# Substitutions in a minibinder against a Rhizobium curlin repeat protein

The target is a curlin associated repeat-containing protein from Rhizobium, possibly a single domain of it. Its binding site is a face of β-strands, where glycines and alanines lie among larger hydrophobic residues, together with a helical segment near the N-terminus.

Target sequence: MSTRTLLFSAAFALVSTAAFAGGNVSVTSQSGNGNVSAIGQVGHGNFAGIGQVGKGNYGQSIQTGRDNISATAQFGKNNQSYTTQAGRDNLSATVQFSHGNYSETTQSGKNNTSVTVQH

Starting binder, 90 residues: NEEDERALREFELRVLGHILASVGVVKDEEDLKEVLAKKEEFLRELAALADSSEVIRKRKRALHELIKGFAEGVDEYIEELKEEAEDDDN

Computed backbone of the complex, before any changes:
């Protein structure tokens, strides 16, 4: 089991059990070339994760409020993702594969759920 | 029902954590196969969660599509890696 697998297993457990401990949590993982990620969090209990594998991917998550959850995973080349959550208990999951996909998610309010899978 | 919503939220977090963790192992085909094996486990757990409201049912349907779509995408990504490796070996 590689060191990376152990580290990501720990991050997986954190996402599964402790996301609501009062602070904000961010997890970023990049593998490959030219990937860029940006996370901004204002408030409490927010979780944002961005994982990128490949080349030239861009991922951005902006959260304002409480208990918002954002997860973005990009596999491939030149995929772009922008997530903005404002409010409480909003959940966004974005997974992009292949090349050149563009996704933009904006959630405002409470208990909104968005799921995006692009191939 | 708050208990049902909490159980679903906790499951959502486990699925998202799995997806994020998969980013770290995509260069290792054996670990990617373990990622894919989680699909059926997640679908069984999802089916066991309560369907106590229309909102919960809709969220469960969205999560079902995420789990399936993610697994399909990983399969495709593994094939891309194999094709790139063959080209690089030439």
């Amino acid at each position: 089991m590689s060191t990376r697998t152990l580290l990501f297993s720990a991050a997986f457990a954190l996402v599964s059990t402790a996301a609501f401990a009062g602070g904000n949590v961010s997890v970023t993982s990049q593998s490959g070339n030219g990937n860029v990620s940006a996370i901004g969090q204002v408030g409490h209990g927010n979780f944002a994760g961005i994982g990128q594998v490949g080349k030239g991917n861009y991922g951005q998550s902006i959260q304002t409020g409480r208990d918002n959850i954002s997860a973005t995973a990009q596999f491939g080349k030149n995929n772009q993702s922008y997530t903005t959550q404002a409010g409480r208990d909003n959940l966004s999951a974005t997974v992009q594969f292949s090349h050149g996909n563009y996704s933009e998610t904006t959630q405002s309010g409470k208990n909104n759920t968005s799921v995006t899978v692009q191939h | 029902n708050e208990e049902d919503e909490r159980a679903l939220r906790e499951f959502e977090l486990r699925v998202l954590g799995h997806i994020l963790a998969s980013v770290g192992v995509v260069k290792d085909e054996e670990d990617l196969k373990e990622v894919l094996a989680k699909k059926e486990e997640f679908l069984r757990e999802l089916a066991a969660l309560a369907d106590s409201s229309e909102v919960i049912r809709k969220r469960k349907r969205a999560l079902h599509e995420l789990i399936k779509g993610f697994a399909e995408g990983v399969d495709e990504y593994i094939e891309e890696l194999k094709e790139e490796a063959e080209d690089d070996d030439n």

All structures and outcomes here are computed predictions, and none has been tested in the laboratory.

At the start, binder helix 1 lays L13, L16 and L20 across target I69, A71 and G49. V23, in the following loop, rests near target G51, while helix 3 covers target F75, F97 and V115. Each candidate is made from the best design so far, called the parent, and compared with it. Substitutions always refer to the binder.

1. With L20I in helix 1 and R59I and E80Q in helix 3, predicted affinity falls. L20 lies against target F47, G49, I50 and A71, whereas isoleucine gives up F47 and I50 and picks up T72. Branching close to the backbone may suit this surface less well. I59 settles onto target T113 and Q80 loses only faint contacts, but their effects cannot be separated. The parent stays.

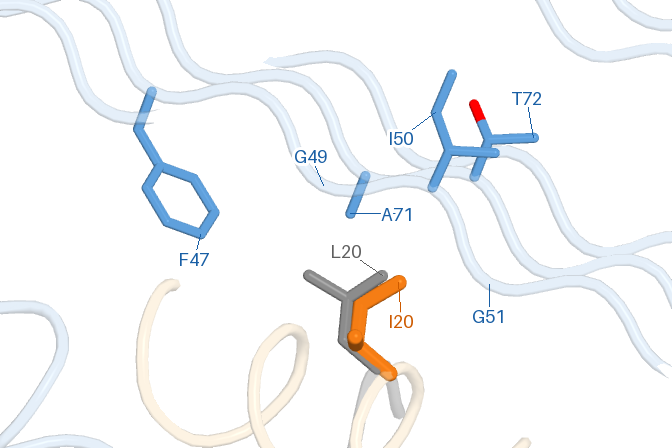
L20I near target F47, G49, I50 and A71, with the old side chain gray, the new one orange and target residues blue. Each close-up shows one of several predicted models, with close polar atoms joined by dashes; the description keeps to bonds found in a majority of the models.

2. The candidate carrying L13F, K27I and L66M is predicted to bind worse. In helix 1, F13 keeps target F20 and I69 and adds S16 and F47. In helix 3, M66 reaches target A93 as well as V115. Loop residue 27, however, loses its hydrogen bond to target S31, and binder E84 loses its salt bridge to target K77. These polar losses may outweigh the extra packing, and the substitutions are dropped.

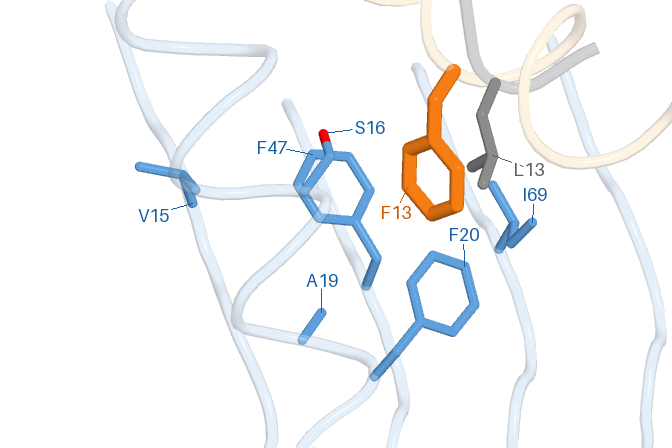
L13F beside target S16, F20, F47 and I69.

3. E12T and L13R, both in helix 1, raise predicted affinity. T12 touches target L91 as the glutamate did, and R13 keeps target I69 but leaves F20. Elsewhere, binder V23 gains target A73, and binder R59 forms a hydrogen bond to the backbone of target N111. Removing a negative charge beside a leucine may help, as may these indirect changes. This candidate becomes the parent.

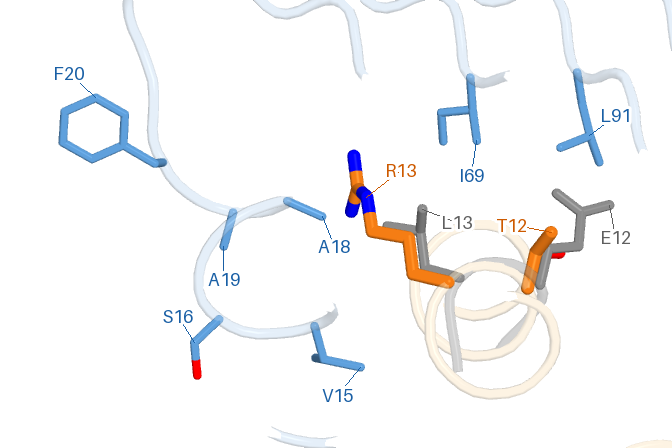
L13R and E12T with target F20, I69 and L91.

4. Pairing L20F in helix 1 with E34I in helix 2 gives a candidate that scores far below the parent. The phenyl ring leaves target F47 and A71 and extends toward V15, V27, T28 and S29. I34 gains packing against target R4 and F8, and binder D28 and D31 form salt bridges with that arginine. Meanwhile, binder Y77 loses target F97 and binder R59 loses its hydrogen bond. The larger ring may disturb how the helices sit. Neither substitution is kept.

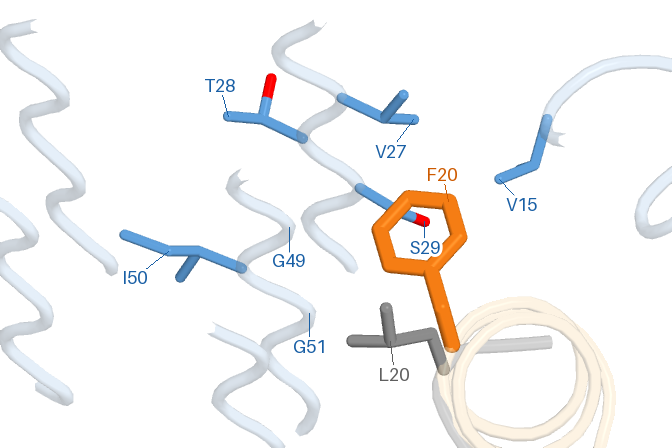
L20F among target V27, S29, G49, I50 and G51.

5. V23A in the loop and V74A in helix 3 have a strongly negative predicted effect. V23 spans target G51, Q52, V53, A73 and F75, of which alanine retains only G51 and F75. A74 hardly reaches target F97, on which the valine rested. Both substitutions remove nonpolar bulk and probably leave the interface underfilled, so the parent stands.

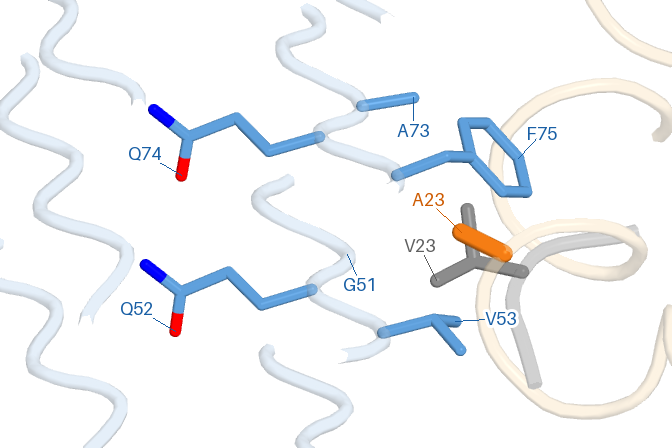
V23A against target G51, Q52, V53, A73 and F75.

6. L66D, E72F and Y77W, all in helix 3, make the design much less likely to bind, by the model. In the parent, L66 covers target A93 and V115, E72 meets target H119, and Y77 lies on target F75 and F97. The candidate cannot be placed reliably, so its contacts are unknown, and it is discarded. Putting aspartate on a hydrophobic patch is a plausible cause, though either new aromatic could contribute.

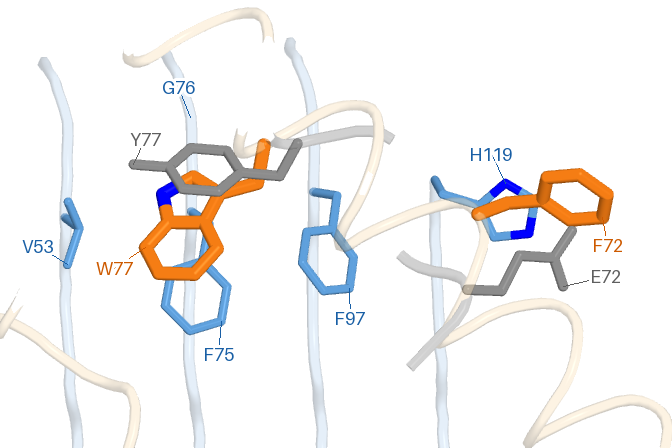
Y77W and E72F with target F75, F97 and H119.

7. Predicted affinity falls sharply with T12L in helix 1 and V23W in the loop. Residue 12 still meets target L91, but the tryptophan loses target Q52, V53 and A73. The binder shifts, and its L20 comes away from target I50 and A71. The indole appears too large for the space that valine fills. The parent is retained.

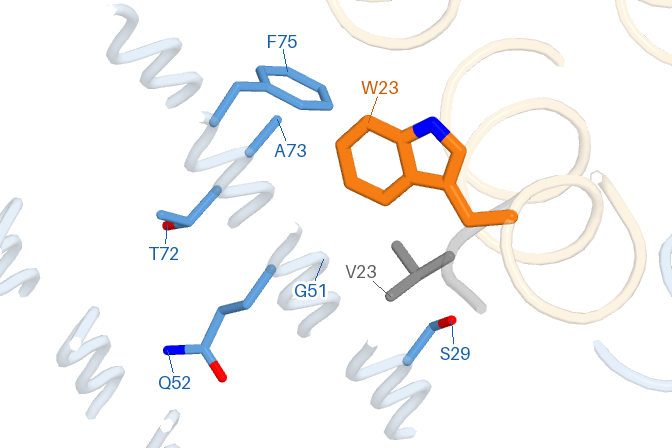
V23W near target G51, Q52, A73 and F75, with the old binder laid onto the new pose.

8. Combining E30W in helix 2 with G73N and E80Y in helix 3 yields a candidate predicted to bind far worse. In the parent, E30 has no stable contact, G73 grazes target F97 and H119, and E80 grazes target S98. No dependable arrangement emerges for the new complex, so contacts do not explain the loss. The substitutions are left behind.

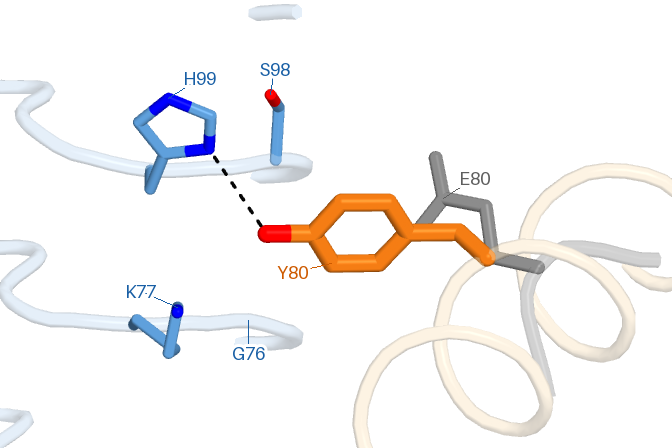
E80Y beside target K77, S98 and H99.

9. For A7E, R13L and H18F, all in helix 1, the predicted effect is positive. The restored L13 touches target F47 as well as I69. F18 meets target M1, where histidine had no lasting partner, and residue 7 stays off the interface. Binder V55 gains target N111 as binder R59 loses its hydrogen bond there. Added hydrophobic packing is a likely reason, although no substitution is isolated. All three pass into the new parent.

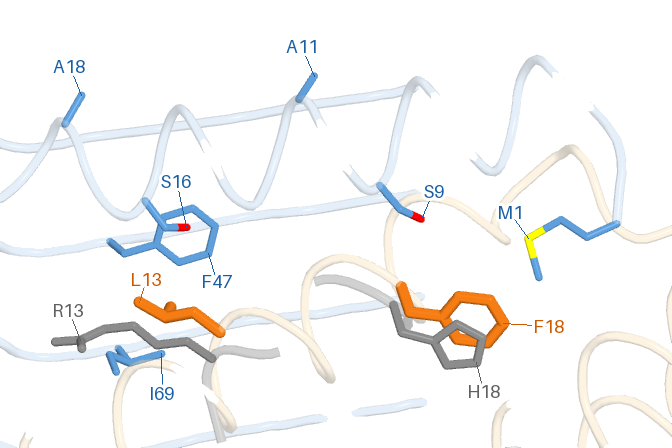
R13L and H18F with target M1, F47 and I69.

10. The helix 1 substitutions L16D, F18L and A21L lower predicted affinity greatly. D16 still sits on target A71, placing a carboxylate on a nonpolar surface, where shedding water is probably costly. L18 loses target M1, and residue 21 moves from target F8 and S9 to F12. Binder F70 also loses target F97. The parent is unchanged.

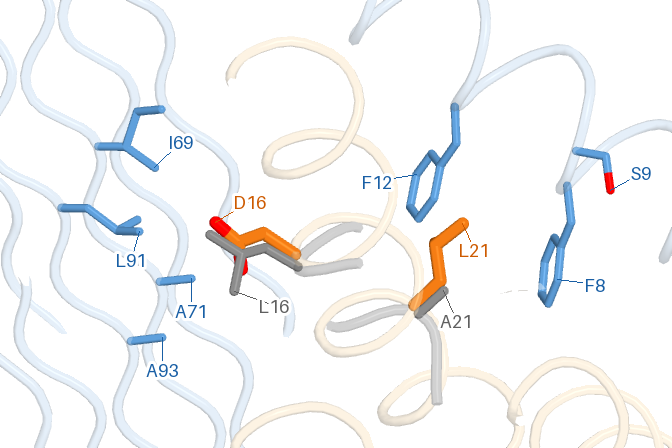
L16D and A21L near target F8, S9, F12 and A71.

11. With I19M in helix 1 and V23A in the loop, the candidate scores below the parent and is set aside. Methionine rests against target V95, which isoleucine only brushed. A23 again loses target Q52, V53 and A73, and the longer reach at position 19 apparently does not make up for it.

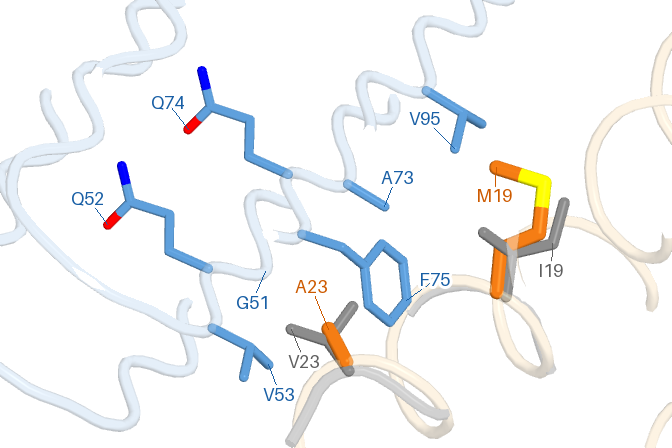
V23A and I19M with target Q52, V53, A73 and V95.

12. A62V, E76D and E84A in helix 3 make binding less likely, by the model. V62 adds target T113 to its contact with V115. D76 keeps the hydrogen bond to target H119 but no longer packs against it, and A84 loses a marginal contact with target K77. Crowding at position 62 or the shorter acid at 76 could be responsible. None is carried forward.

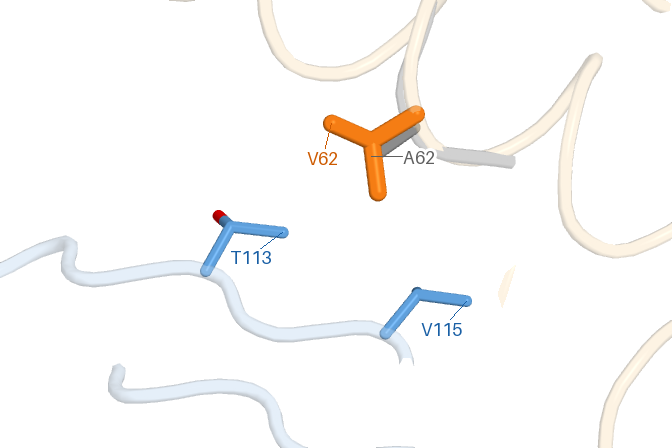
A62V beside target T113 and V115.

13. Predicted affinity is about unchanged by A21G in helix 1 with D31A and E34Q in helix 2. Glycine gives up target F8 and S9, and A31 loses a light touch on target M1 and S2. Q34 trades a hydrogen bond and packing with target M1 for packing on R4. These contacts with the target's N-terminal segment therefore seem dispensable or replaceable. The parent remains.

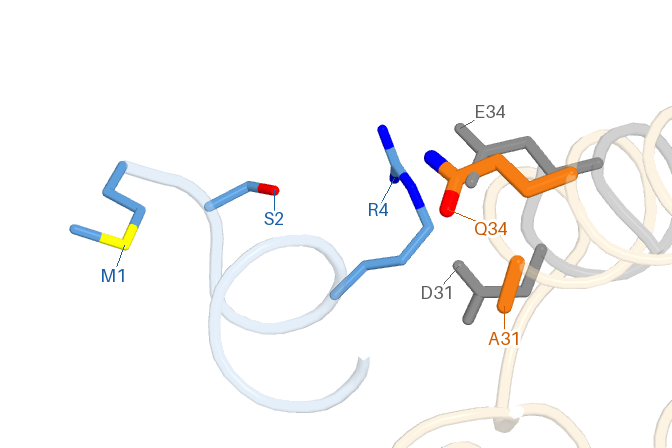
E34Q and D31A near target M1, S2 and R4.

14. The candidate with I19A and L20K in helix 1 is predicted to bind much worse. Lysine abandons the leucine's contacts with target F12, F47, G49 and I50 and only skims S29, while A19 loses weak contacts with target A73 and V95. A charged side chain probably cannot settle in the leucine's largely nonpolar site. Both substitutions are rejected.

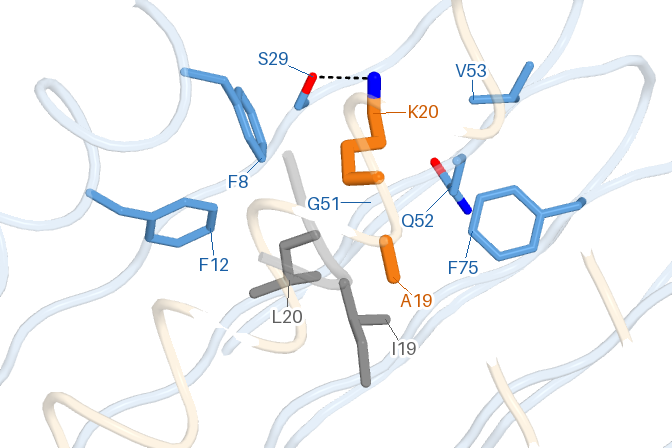
L20K and I19A with target F12, S29 and G51.

15. T12E in helix 1 and V25A in the loop score level with the parent, which stays. Glutamate touches target L91 just as threonine does, and A25 loses target T5. Nearby packing rearranges, with binder R9 and L16 gaining target L91. Threonine thus seems inessential in this background, which cautions against crediting it alone for candidate 3.

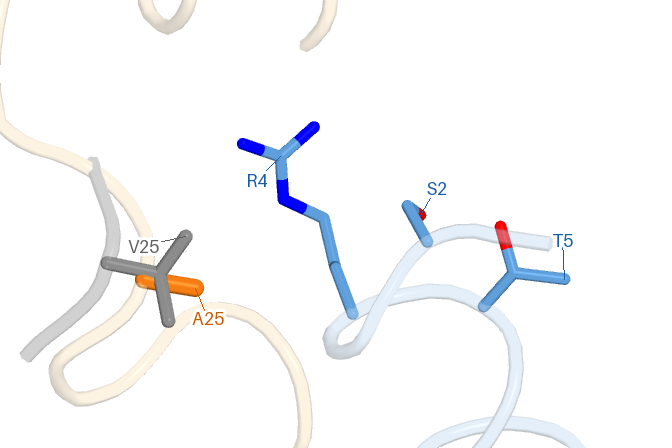
V25A beside target S2, R4 and T5.

16. Together, I19M, A21G and V23A have a negative predicted effect and are not kept. As in candidate 11, M19 gains target V95 while A23 loses target Q52, V53 and A73. The added glycine weakens contact with the target helix but leaves the outcome similar. Lost valine packing is again the likeliest explanation.

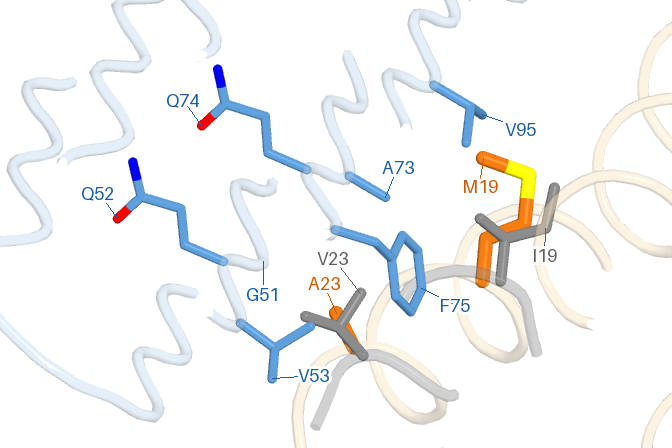
V23A and I19M among target G51, V53, F75 and V95.

17. Predicted affinity falls with R14S and L20Q in helix 1 and A62Y in helix 3. Q20 stays on target G49 and forms a hydrogen bond to the I50 backbone, but loses F12 and F47. S14 makes glancing contact with target F12, and Y62 covers target T113 as well as V115. The new hydrogen bond may not repay the lost hydrophobic packing, though the tyrosine could also cost something. The parent holds.

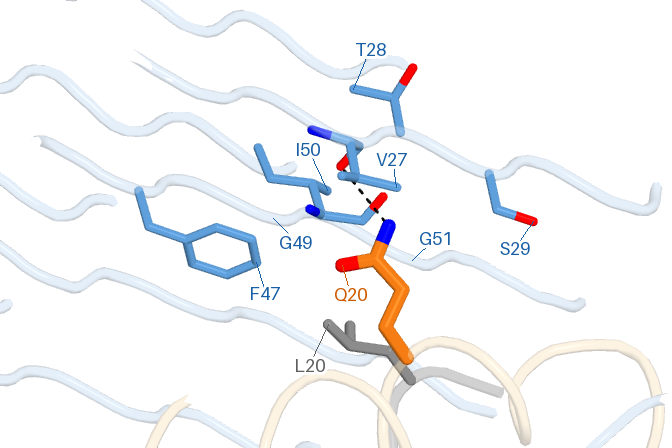
L20Q against target F47, G49 and I50.

The best design overall is candidate 9, which is predicted to bind far better than the start. It carries A7E, E12T and H18F, with position 13 back at leucine, and its interface is modelled with confidence.

Final binder: NEEDERELREFTLRVLGFILASVGVVKDEEDLKEVLAKKEEFLRELAALADSSEVIRKRKRALHELIKGFAEGVDEYIEELKEEAEDDDN

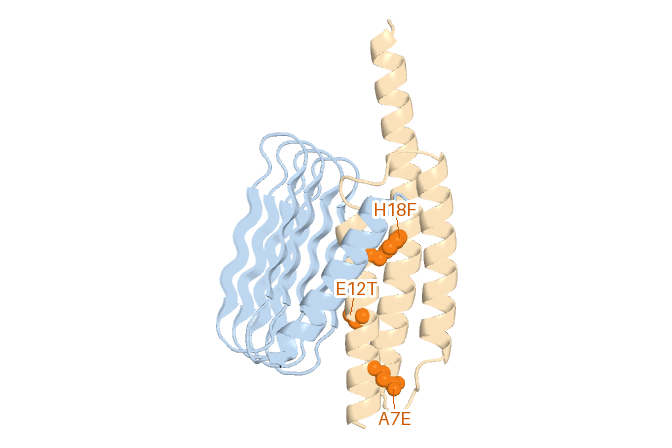
The final complex, with the target pale blue, the binder pale orange and the side chains that differ from the start as orange spheres.

On this target, the predictions favor medium-sized aliphatic side chains against the small residues of the strand face. The clearest cases are binder L20, over target F47, G49 and I50, and binder V23, among target G51, V53, A73 and F75. Every candidate that alters either scores lower, although each also carries other substitutions. Binder L13 and L16 continue this nonpolar strip over target I69 and A71, with position 13 also accepting arginine.

Along helix 3, the favored design keeps a small A62 on target V115, a hydrophobic L66 on target A93 and V115, and F70, V74 and Y77 around the target's F75 and F97. Polar residues sit at the edges, where binder R59 forms hydrogen bonds with target D89, N112 and T113, and binder E76 with target H119. Binder F18 may help through target M1, while binder positions 21, 25, 31 and 34 appear to tolerate smaller or uncharged residues.

The predictions argue against charges at binder positions 16, 20 and 66, large aromatics at 20 and 23, and trimming V23 to alanine. They favor preserving the fit of this hydrophobic core over gaining contacts around it.